# Tuning a nanobody against a phage tail-collar fibre protein

The surface this nanobody covers is mostly loops and strands, with a little helix. It belongs to a phage tail-collar fibre protein from Salibacterium, and it is rich in aspartate and glutamate, with some hydrophobic and basic side chains among them.

The target, possibly one domain of the full protein: MAVKKAVTITRRTKSAEASAGVDTLTAIAQVGWGDGGHDSSTGDVNDPDPDGTQAAGEFLVKDIENVTVNGTNAVIEVVLSADEGNGRNISSVALYDEDADPVVFVNFSPKGKDSDTIIEIDLTEEH

The starting nanobody: QVQLVESGGGLVQPGGSLRLSCAASGIDFRINAAGWYRQAPGKQRELVARSDSRGRAGYADSVKGRFTISRDNDKSTVYLQMNSLKPEDTAVYYCNINYKYYDDPKLRTSWGQGTQVTVSS

Modelled complex:
């Protein structure tokens, strides 16, 4: 199973601004779920675009429920509930900060979603 | 809570243009991000266009080059300019914003009730 991840240019810029004392770095606040992280004809995982604005094929954005710190990493648990995304092949996730700016894009091998399933993913923002 | 009202939908011939507006109303808020989604009959809702807090726009592949999202923060209004319309663009279009009240760091979300766009010869 392939997983491809990119920290966004926007997040890297905001990190530089925080280091320079121009602004403070905003917390991760939302997750976006999508079905466009794979090639629909081959099933291959697409490279995420670090200059993008949203998850590939995004259909849902929701608040983050759980964030923990492990060493130098923020670990974010994201959940797609039984009533969400049914009938789709889920293959992308984005994290957004408290300004609704993208932080990280993750594309992965498509996972079929139906009302009998929940998808849980732990995402890591490395520092 | 900020309320959203979409307008500008209607019936148009293929190749035509429409400009959707999404007026946000409320007191002492600012828009951080905005998006347009659409839902055709029998289909699931899909993202069409999104504008982030820095004014960068992203588009679904099916509308790139034809649609342009913009906003006027002084009027608290988000726009979708739709050019070269095709029958497959027929859908109810919903706007959505991520916003904050002044002096409150909590990011909030609001959705409009939708406006119908029909592209038919």
């Amino acid at each position: 199973m392939a997983v491809k991840k990119a920290v966004t240019i926007t997040r890297r810029t905001k990190s530089a601004e925080a280091s320079a004392g121009v602004d403070t770095l905003t917390a991760i606040a939302q997750v976006g779920w999508g079905d466009g992280g794979h090639d629909s004809s081959t099933g291959d995982v697409n490279d995420p675009d670090p200059d993008g604005t949203q998850a590939a094929g995004e259909f849902l954005v929701k608040d983050i429920e759980n964030v923990t710190v492990n060493g130098t990493n923020a670990v974010i648990e994201v959940v797609l509930s039984a009533d969400e995304g049914n009938g789709r092949n889920i293959s992308s996730v984005a994290l957004y900060d408290e300004d609704a700016d993208p932080v990280v894009f993750v594309n992965f091998s498509p996972k079929g979603k139906d009302s009998d399933t929940i998808i849980e993913i732990d995402l890591t923002e490395e520092h | 809570q900020v309320q959203l009202v979409e307008s500008g939908g209607g019936l148009v011939q293929p190749g035509g243009s429409l400009r959707l507006s999404c007026a946000a109303s409320g007191i002492d808020f600012r828009i951080n991000a905005a998006g347009w989604y659409r839902q055709a009959p029998g289909k699931q809702r899909e993202l069409v266009a999104r504008s982030d807090s820095r004014g960068r726009a992203g588009y679904a592949d099916s509308v790139k080059g034809r649609f342009t999202i913009s906003r006027d923060n002084d009027k608290s209004t988000v726009y979708l300019q739709m050019n070269s319309l095709k029958p497959e663009d027929t859908a109810v279009y919903y706007c959505n914003i991520n916003y904050k009240y002044y002096d409150d760091p909590k990011l909030r979300t609001s959705w409009g009730q939708g406006t119908q766009v029909t592209v038919s010869s």

Every structure and outcome here is a prediction, and none rests on a binding measurement. Numbering runs sequentially along each chain, without an antibody scheme. Each round makes swaps in the binder and compares the result with the parent sequence, meaning the best design so far.

## Round 1: S53R + L107D

Ser53, in the binder's CDR2 loop, hydrogen-bonds to target Asp101 through both backbone and side chain. Leu107, in CDR3, rests against target Gln30, Glu98 and Ala100.

Predicted binding is reduced, and the parent sequence stays. No reliable pose emerges, so reasons are guesses: aspartate may be repelled by target Glu98, and arginine may not fit the serine's place.

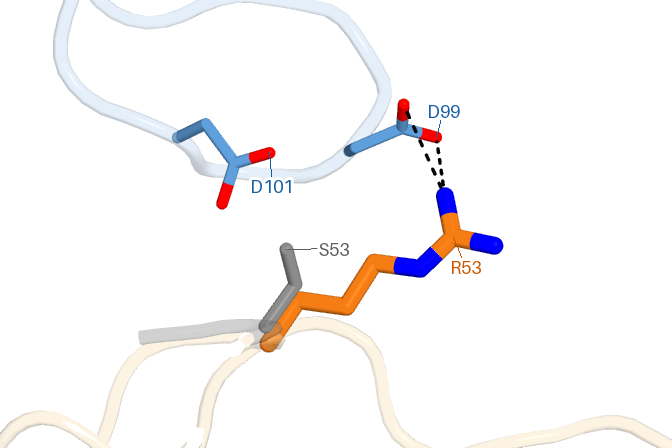
S53R beside target Asp99 and Asp101, with the old side chain in gray, the new in orange and target residues in blue. Each close-up shows one of several predicted models, with close polar atoms joined by dashes; the text goes by what most predictions agree on, which may be fewer bonds.

## Round 2: D52E + K100L

Asp52 in CDR2 sits near a like charge, target Asp101. Lys100 in CDR3 forms a salt bridge with target Asp99 and a hydrogen bond to the Glu98 backbone.

The predicted effect is negative, and the variant's placement is uncertain. Glutamate keeps the negative charge while leucine gives up a favorable pairing, so either could contribute. Neither is kept.

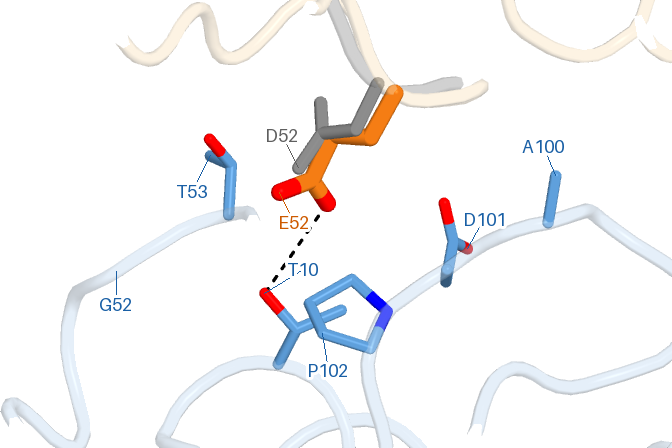
D52E among target residues including Thr53, Ala100 and Asp101.

## Round 3: G58S + T109V

The backbone of Gly58 in CDR2 hydrogen-bonds to target Thr53. Thr109 in CDR3 only grazes target Gln30.

This pair is predicted to be harmful and is dropped. There is no dependable structure to inspect, but adding a side chain at position 58 might disturb a close backbone approach that glycine allows.

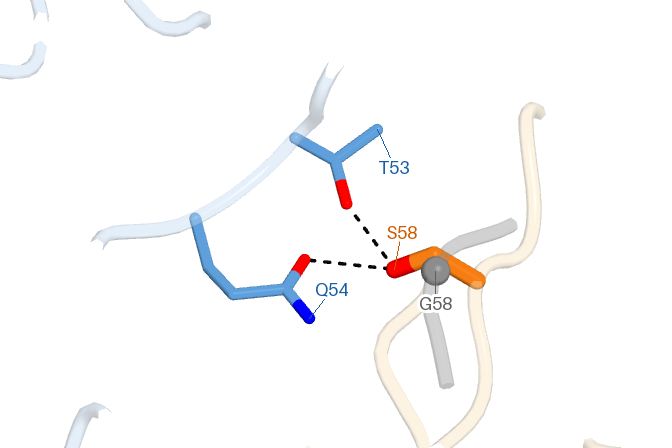
G58S next to target Thr53 and Gln54.

## Round 4: S53Y + R56Y

Both swaps fall in CDR2. Ser53 bonds to target Asp101, while Arg56 forms a salt bridge with target Asp51 and hydrogen-bonds to Thr10 and the backbone of Asp51 and Gly52.

The modelled interaction gets weaker, with no trustworthy pose, and the parent sequence stands. Bulky rings may be hard to accommodate here, and tyrosine cannot replace arginine's charge.

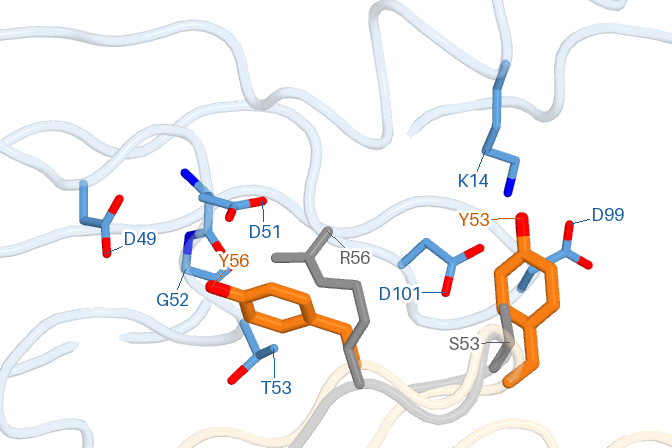
R56Y and S53Y laid onto the earlier design's pose, near target Asp51, Thr53 and Asp101.

## Round 5: R56V + K100L

Binder Arg56 and Lys100 pair with target Asp51 and Asp99, respectively. Each becomes a hydrophobic residue.

Predicted binding is reduced, so both swaps are discarded. The new contacts cannot be read with confidence. Removing positive charge opposite an acidic surface is a plausible cost, though the swaps cannot be judged separately.

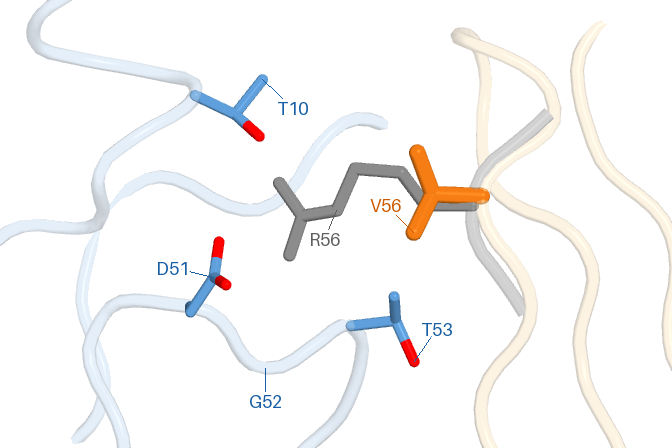
R56V laid onto the earlier design's pose, with target Thr10, Asp51, Gly52 and Thr53.

## Round 6: R56A + L107F

Alanine trims away the reach of binder Arg56 toward target Thr10 and Asp51. Phenylalanine puts a ring where Leu107 meets target Gln30, Glu98 and Ala100.

The predicted effect is negative, and the parent sequence remains. With the binding geometry unresolved, lost polar bonds and crowding by the ring are both possible causes.

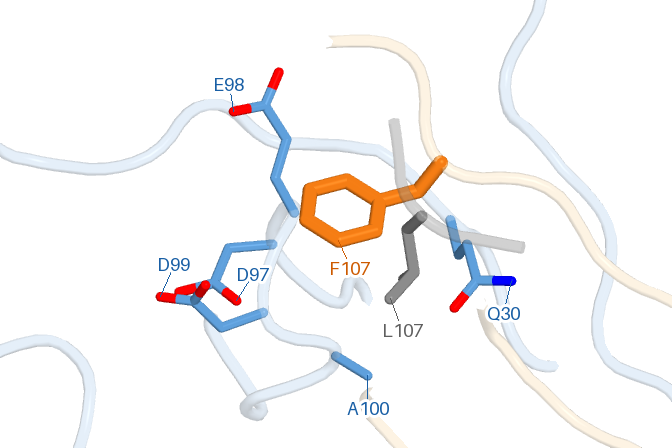
L107F facing target Gln30 and the stretch from Asp97 to Ala100.

## Round 7: Y59R + T109L

Tyr59 in CDR2 lightly brushes target Gln54, as Thr109 in CDR3 does target Gln30.

Predicted binding is essentially unchanged. Arg59 still just reaches target Gln54, and Leu109 has no lasting contact, suggesting that neither side chain contributes much in this pose. The parent sequence is retained.

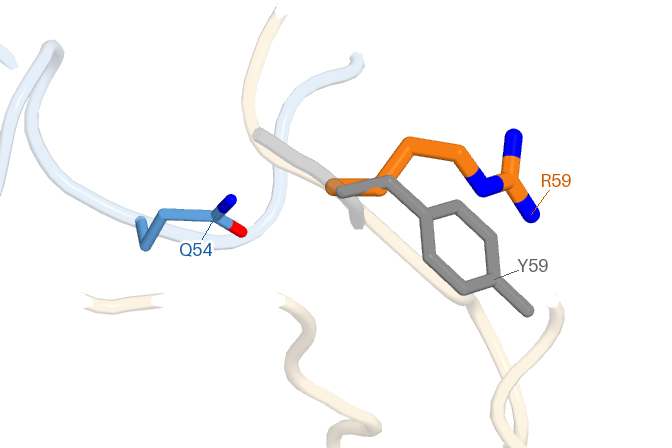
Y59R beside target Gln54.

## Round 8: S53T + G58P

In CDR2, Ser53 and Gly58 both use their backbones for hydrogen bonds, to target Asp101 and Thr53 respectively. The serine's hydroxyl also bonds to Asp101.

The swaps are predicted to be harmful and are set aside. No clear pose results. Proline restricts the backbone and lacks an amide hydrogen, while threonine adds a branch close to it, so either might distort the loop.

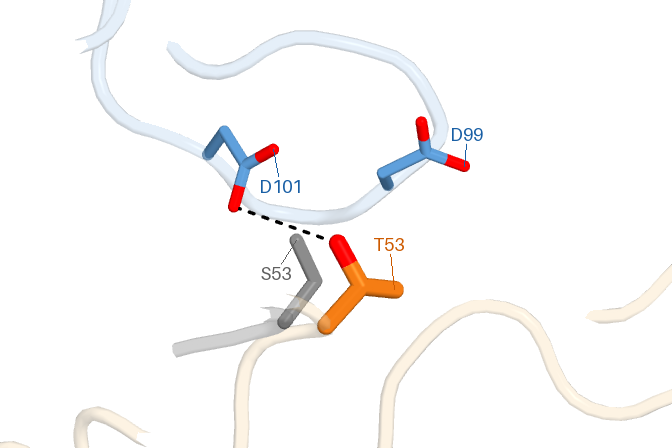
S53T with target Asp99 and Asp101.

## Round 9: R50K + N98W

Arg50 in CDR2 hydrogen-bonds to the backbone of target Thr53 and Ala100 and lies against Gln54 and Tyr96. Asn98 in CDR3 touches target Ala100.

The modelled interaction gets stronger, and both swaps enter the parent sequence. Lys50 keeps only the contact with target Gln54, while Trp98 rests on target Ala100 and adds a hydrogen bond to Gln30. Tryptophan's broad ring and its NH donor may outweigh the lost arginine contacts, but neither swap is tested alone.

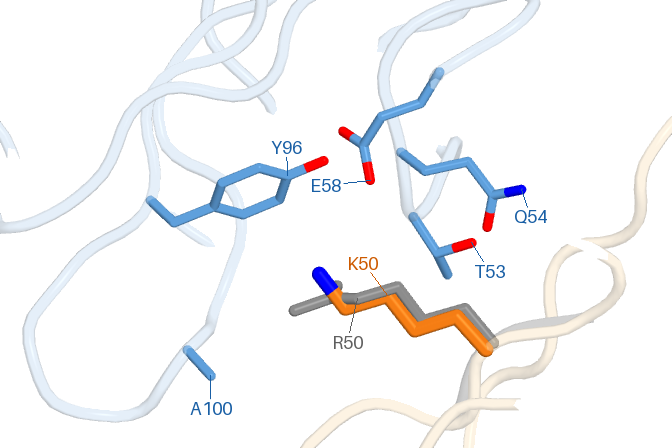
R50K amid target Thr53, Gln54, Glu58, Tyr96 and Ala100.

## Round 10: N32D + L107I

Asn32 in CDR1 lies against target Asp99, and binder Leu107 now leans on target Ala100.

Predicted binding is reduced, and the pair is left behind. The model settles on no convincing arrangement. A new carboxylate beside target Asp99 would probably be repelled, although isoleucine's different branching could matter too.

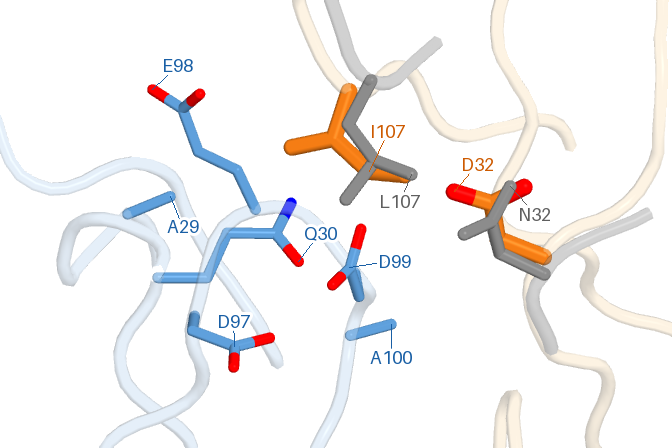
L107I and N32D near target Gln30, Glu98, Asp99 and Ala100.

## Round 11: A33I + Y59R

Ala33 in CDR1 makes glancing contact with target Ala100, and binder Tyr59 with target Gln54.

The predicted effect is strongly negative, with no credible pose, and neither swap is kept. Since Y59R was tolerated in round 7, suspicion falls on Ile33. A small residue with little target contact may still have no room to grow.

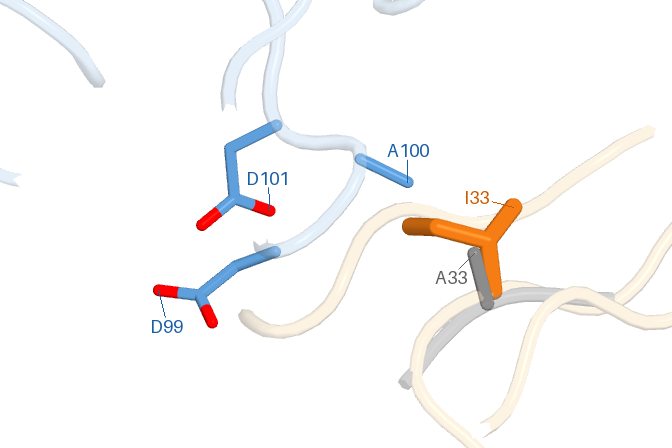
A33I beside target Asp99, Ala100 and Asp101.

## Round 12: N32Q + Y59R

Glutamine lengthens binder Asn32, which contacts target Asp99. Arginine again replaces Tyr59 at the fringe of target Gln54.

The combination is predicted to be harmless but brings no gain, so the parent sequence stays. Gln32 only skims target Asp99 and Ala100, and Arg59 remains marginal. This strengthens the case that Ile33 caused the previous loss.

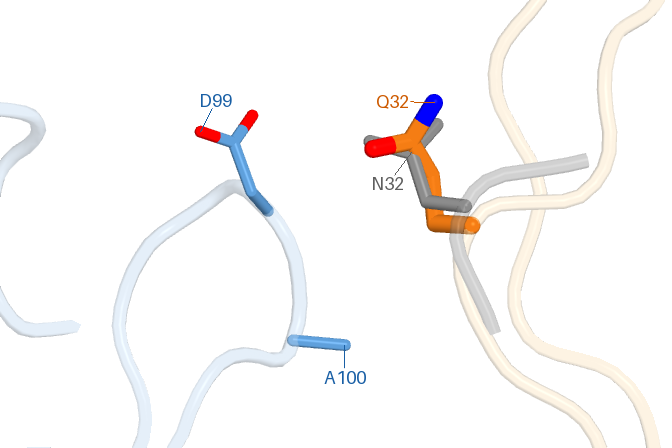
N32Q next to target Asp99 and Ala100.

## Round 13: G58D + L107Y

Binder Gly58 has its backbone bond to target Thr53, and Leu107 sits on target Ala100. Both receive larger side chains.

The modelled interaction gets much weaker, and the variant is dropped without a reliable pose. Serine, proline and aspartate at position 58 have all appeared in losing pairs, which suggests a preference for glycine without isolating it.

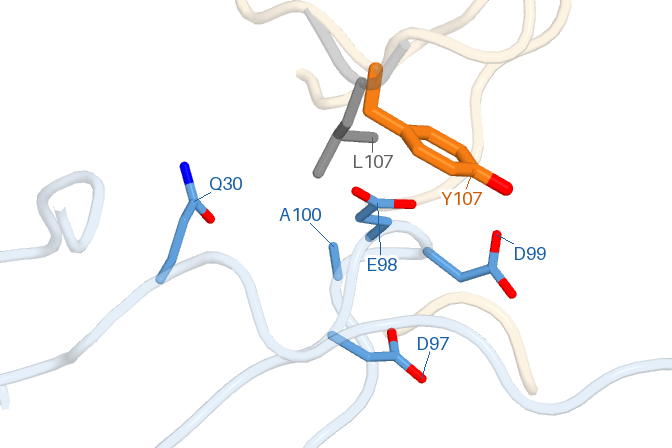
L107Y laid onto the earlier design's pose, near target Gln30, Glu98 and Ala100.

## Round 14: N32K + R56K

Binder Asn32 touches target Asp99. Arg56 lies along target Asp51 and Thr53, hydrogen-bonding to Thr10 and the backbone of Asp51 and Gly52.

Predicted binding is improved, and both lysines are carried forward. Lys32 adds a salt bridge to target Asp99. Lys56 forms one with target Asp51 and keeps the arginine's contacts except the bond to Gly52. Binder Lys100 also settles against target Glu98. Better charge pairing is the likely explanation.

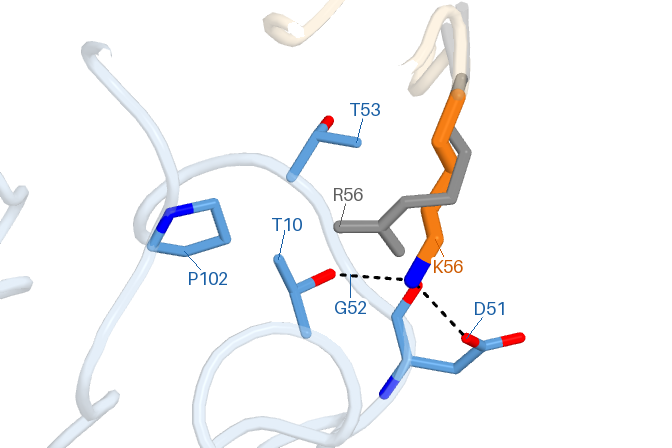
R56K with target Thr10, Asp51, Gly52, Thr53 and Pro102.

## Round 15: D52N + L107R

Binder Asp52 still faces the like charge of target Asp101, while Leu107 lies against target Glu98 and Ala100.

The predicted effect is strongly positive, giving a new parent sequence. Asn52 hydrogen-bonds to target Asp101 and touches Ala100. Arg107 forms a salt bridge with target Glu98 and rests on Ala29. Together they seem to remove a repulsion and add an attraction.

The pose also shifts. In the binder's framework, Tyr37 gains a hydrogen bond to the target backbone at Val61, and Gln44 at Asp83 and Gly85. Binder Gln44 and Arg45 give up contacts with target Arg88, and Lys32 loses its packing against target Asp99. Some of the gain may come from this rearrangement.

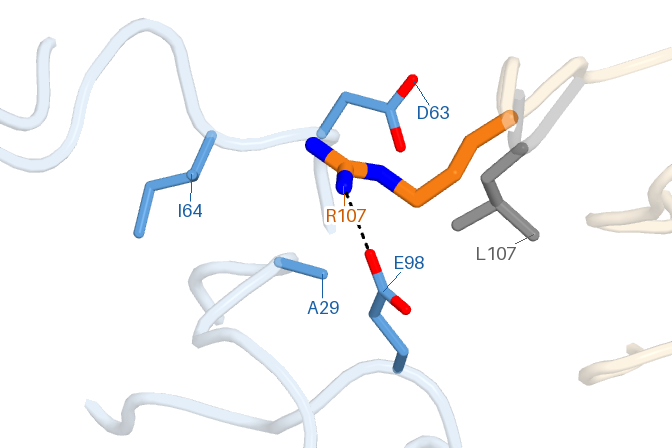
L107R with the old binder laid onto the new pose, near target Ala29, Asp63, Ile64 and Glu98.

## Round 16: R54H + R107L

Arg54 in CDR2 has a salt bridge to target Asp101, and Arg107 in CDR3 has one to target Glu98.

Predicted binding is sharply reduced, so both arginines stay. His54 offers target Asp101 only a hydrogen bond, and Leu107 returns to target Glu98 and Ala100. The pose moves again, losing the framework's new bonds to the target backbone. Positive charge at one or both positions probably helps hold the parent's orientation.

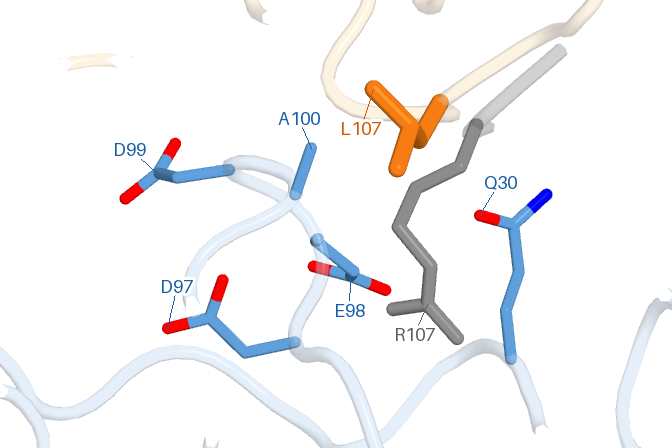
R107L with the old binder laid onto the new pose, near target Gln30, Glu98 and Ala100.

## Round 17: R30E + K56I

Arg30 in CDR1 has no consistent target contact. In the current pose, binder Lys56 simply leans on target Thr53, without its earlier salt bridge.

The pair is predicted to be helpful and is adopted. Glu30 stays out of contact, while Ile56 lies against target Thr53 and Pro102. Binder Asn52 and Arg107 gain hydrogen bonds to the target backbone at Ala100 and Glu98, and Arg54 presses against target Asp101, though Ser53 loses its contacts with target Asp99. Once position 56 has no charged partner, a hydrophobic side chain may suit it better. An indirect contribution from Glu30 remains possible.

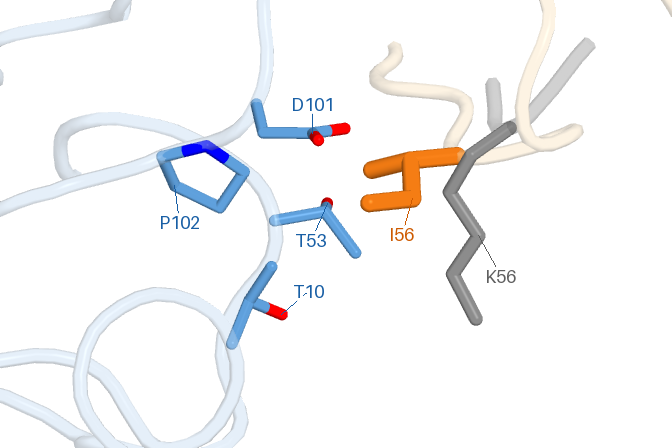
K56I among target Thr10, Thr53, Asp101 and Pro102.

## Round 18: A33S + T109V

Binder Ala33 is in faint contact with target Ala100, and Thr109 now with target Asp63.

The modelled interaction gets weaker, and the parent sequence is kept. Ser33 grazes target Gln30 and Ala100, and Val109 holds no contact. In CDR2, Ser53 regains target Asp99 and Arg54 no longer neighbors target Lys14, but Asn52 loses its bond to target Ala100 and Arg54 its packing on target Asp101. These mixed changes do not clearly explain the loss.

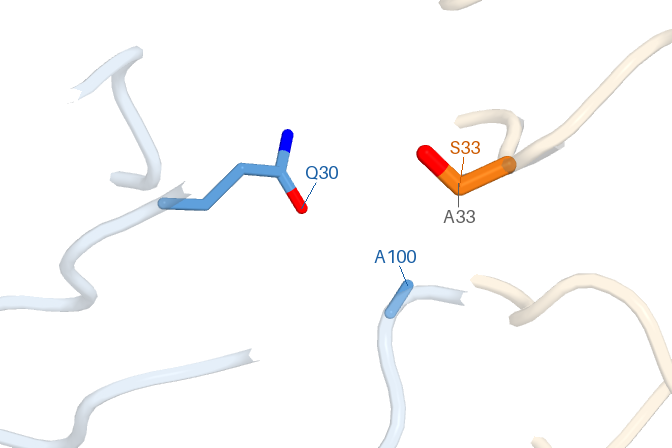
A33S beside target Gln30 and Ala100.

## The resulting design

The best design comes from round 17, and its predicted binding is greatly improved over the start, with a confidently modelled interface. It carries R30E + N32K + R50K + D52N + R56I + N98W + L107R.

Its sequence: QVQLVESGGGLVQPGGSLRLSCAASGIDFEIKAAGWYRQAPGKQRELVAKSNSRGIAGYADSVKGRFTISRDNDKSTVYLQMNSLKPEDTAVYYCNIWYKYYDDPKRRTSWGQGTQVTVSS

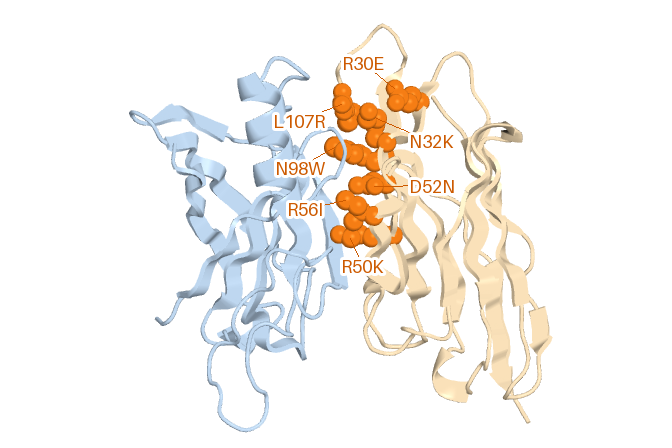
The whole final complex, with the target in pale blue, the binder in pale orange and side chains that differ from the start as orange spheres.

## What this target wants from a binder

The predictions favor positive charges and hydrogen-bond donors around the target's acidic loop from Glu98 to Asp101. Binder Lys32 pairs with target Asp99, Arg54 with target Asp101, and Arg107 engages target Glu98. A neutral amide at binder position 52 bonds where aspartate faced a like charge. Nearby, binder Lys50 pairs with target Glu58 and bonds to Tyr96.

They also favor packing in particular places. Binder Trp98 spreads across target Ala29, Gln30, Glu98 and Ala100 and hydrogen-bonds to Asp63, while Ile56 covers target Thr53 and Pro102. That last preference may depend on the pose, since other uncharged residues at 56 appear in losing pairs before the shift.

The framework carries part of the modelled interface too. Binder Tyr37 and Leu47 line the target from Glu58 to Val61, Gln44 bonds to the target backbone around Gly85, and Glu46 pairs with target Arg88. In CDR2, the backbones of Ala57 and Tyr59 bond to target Thr53 and Gln54.

Because swaps always come in pairs, single-position lessons are inferences. Still, the predictions favor keeping binder Ala33, Ser53 and Gly58 small and as they are, avoiding acidic side chains opposite the acidic loop, and preserving the basic ones that face it.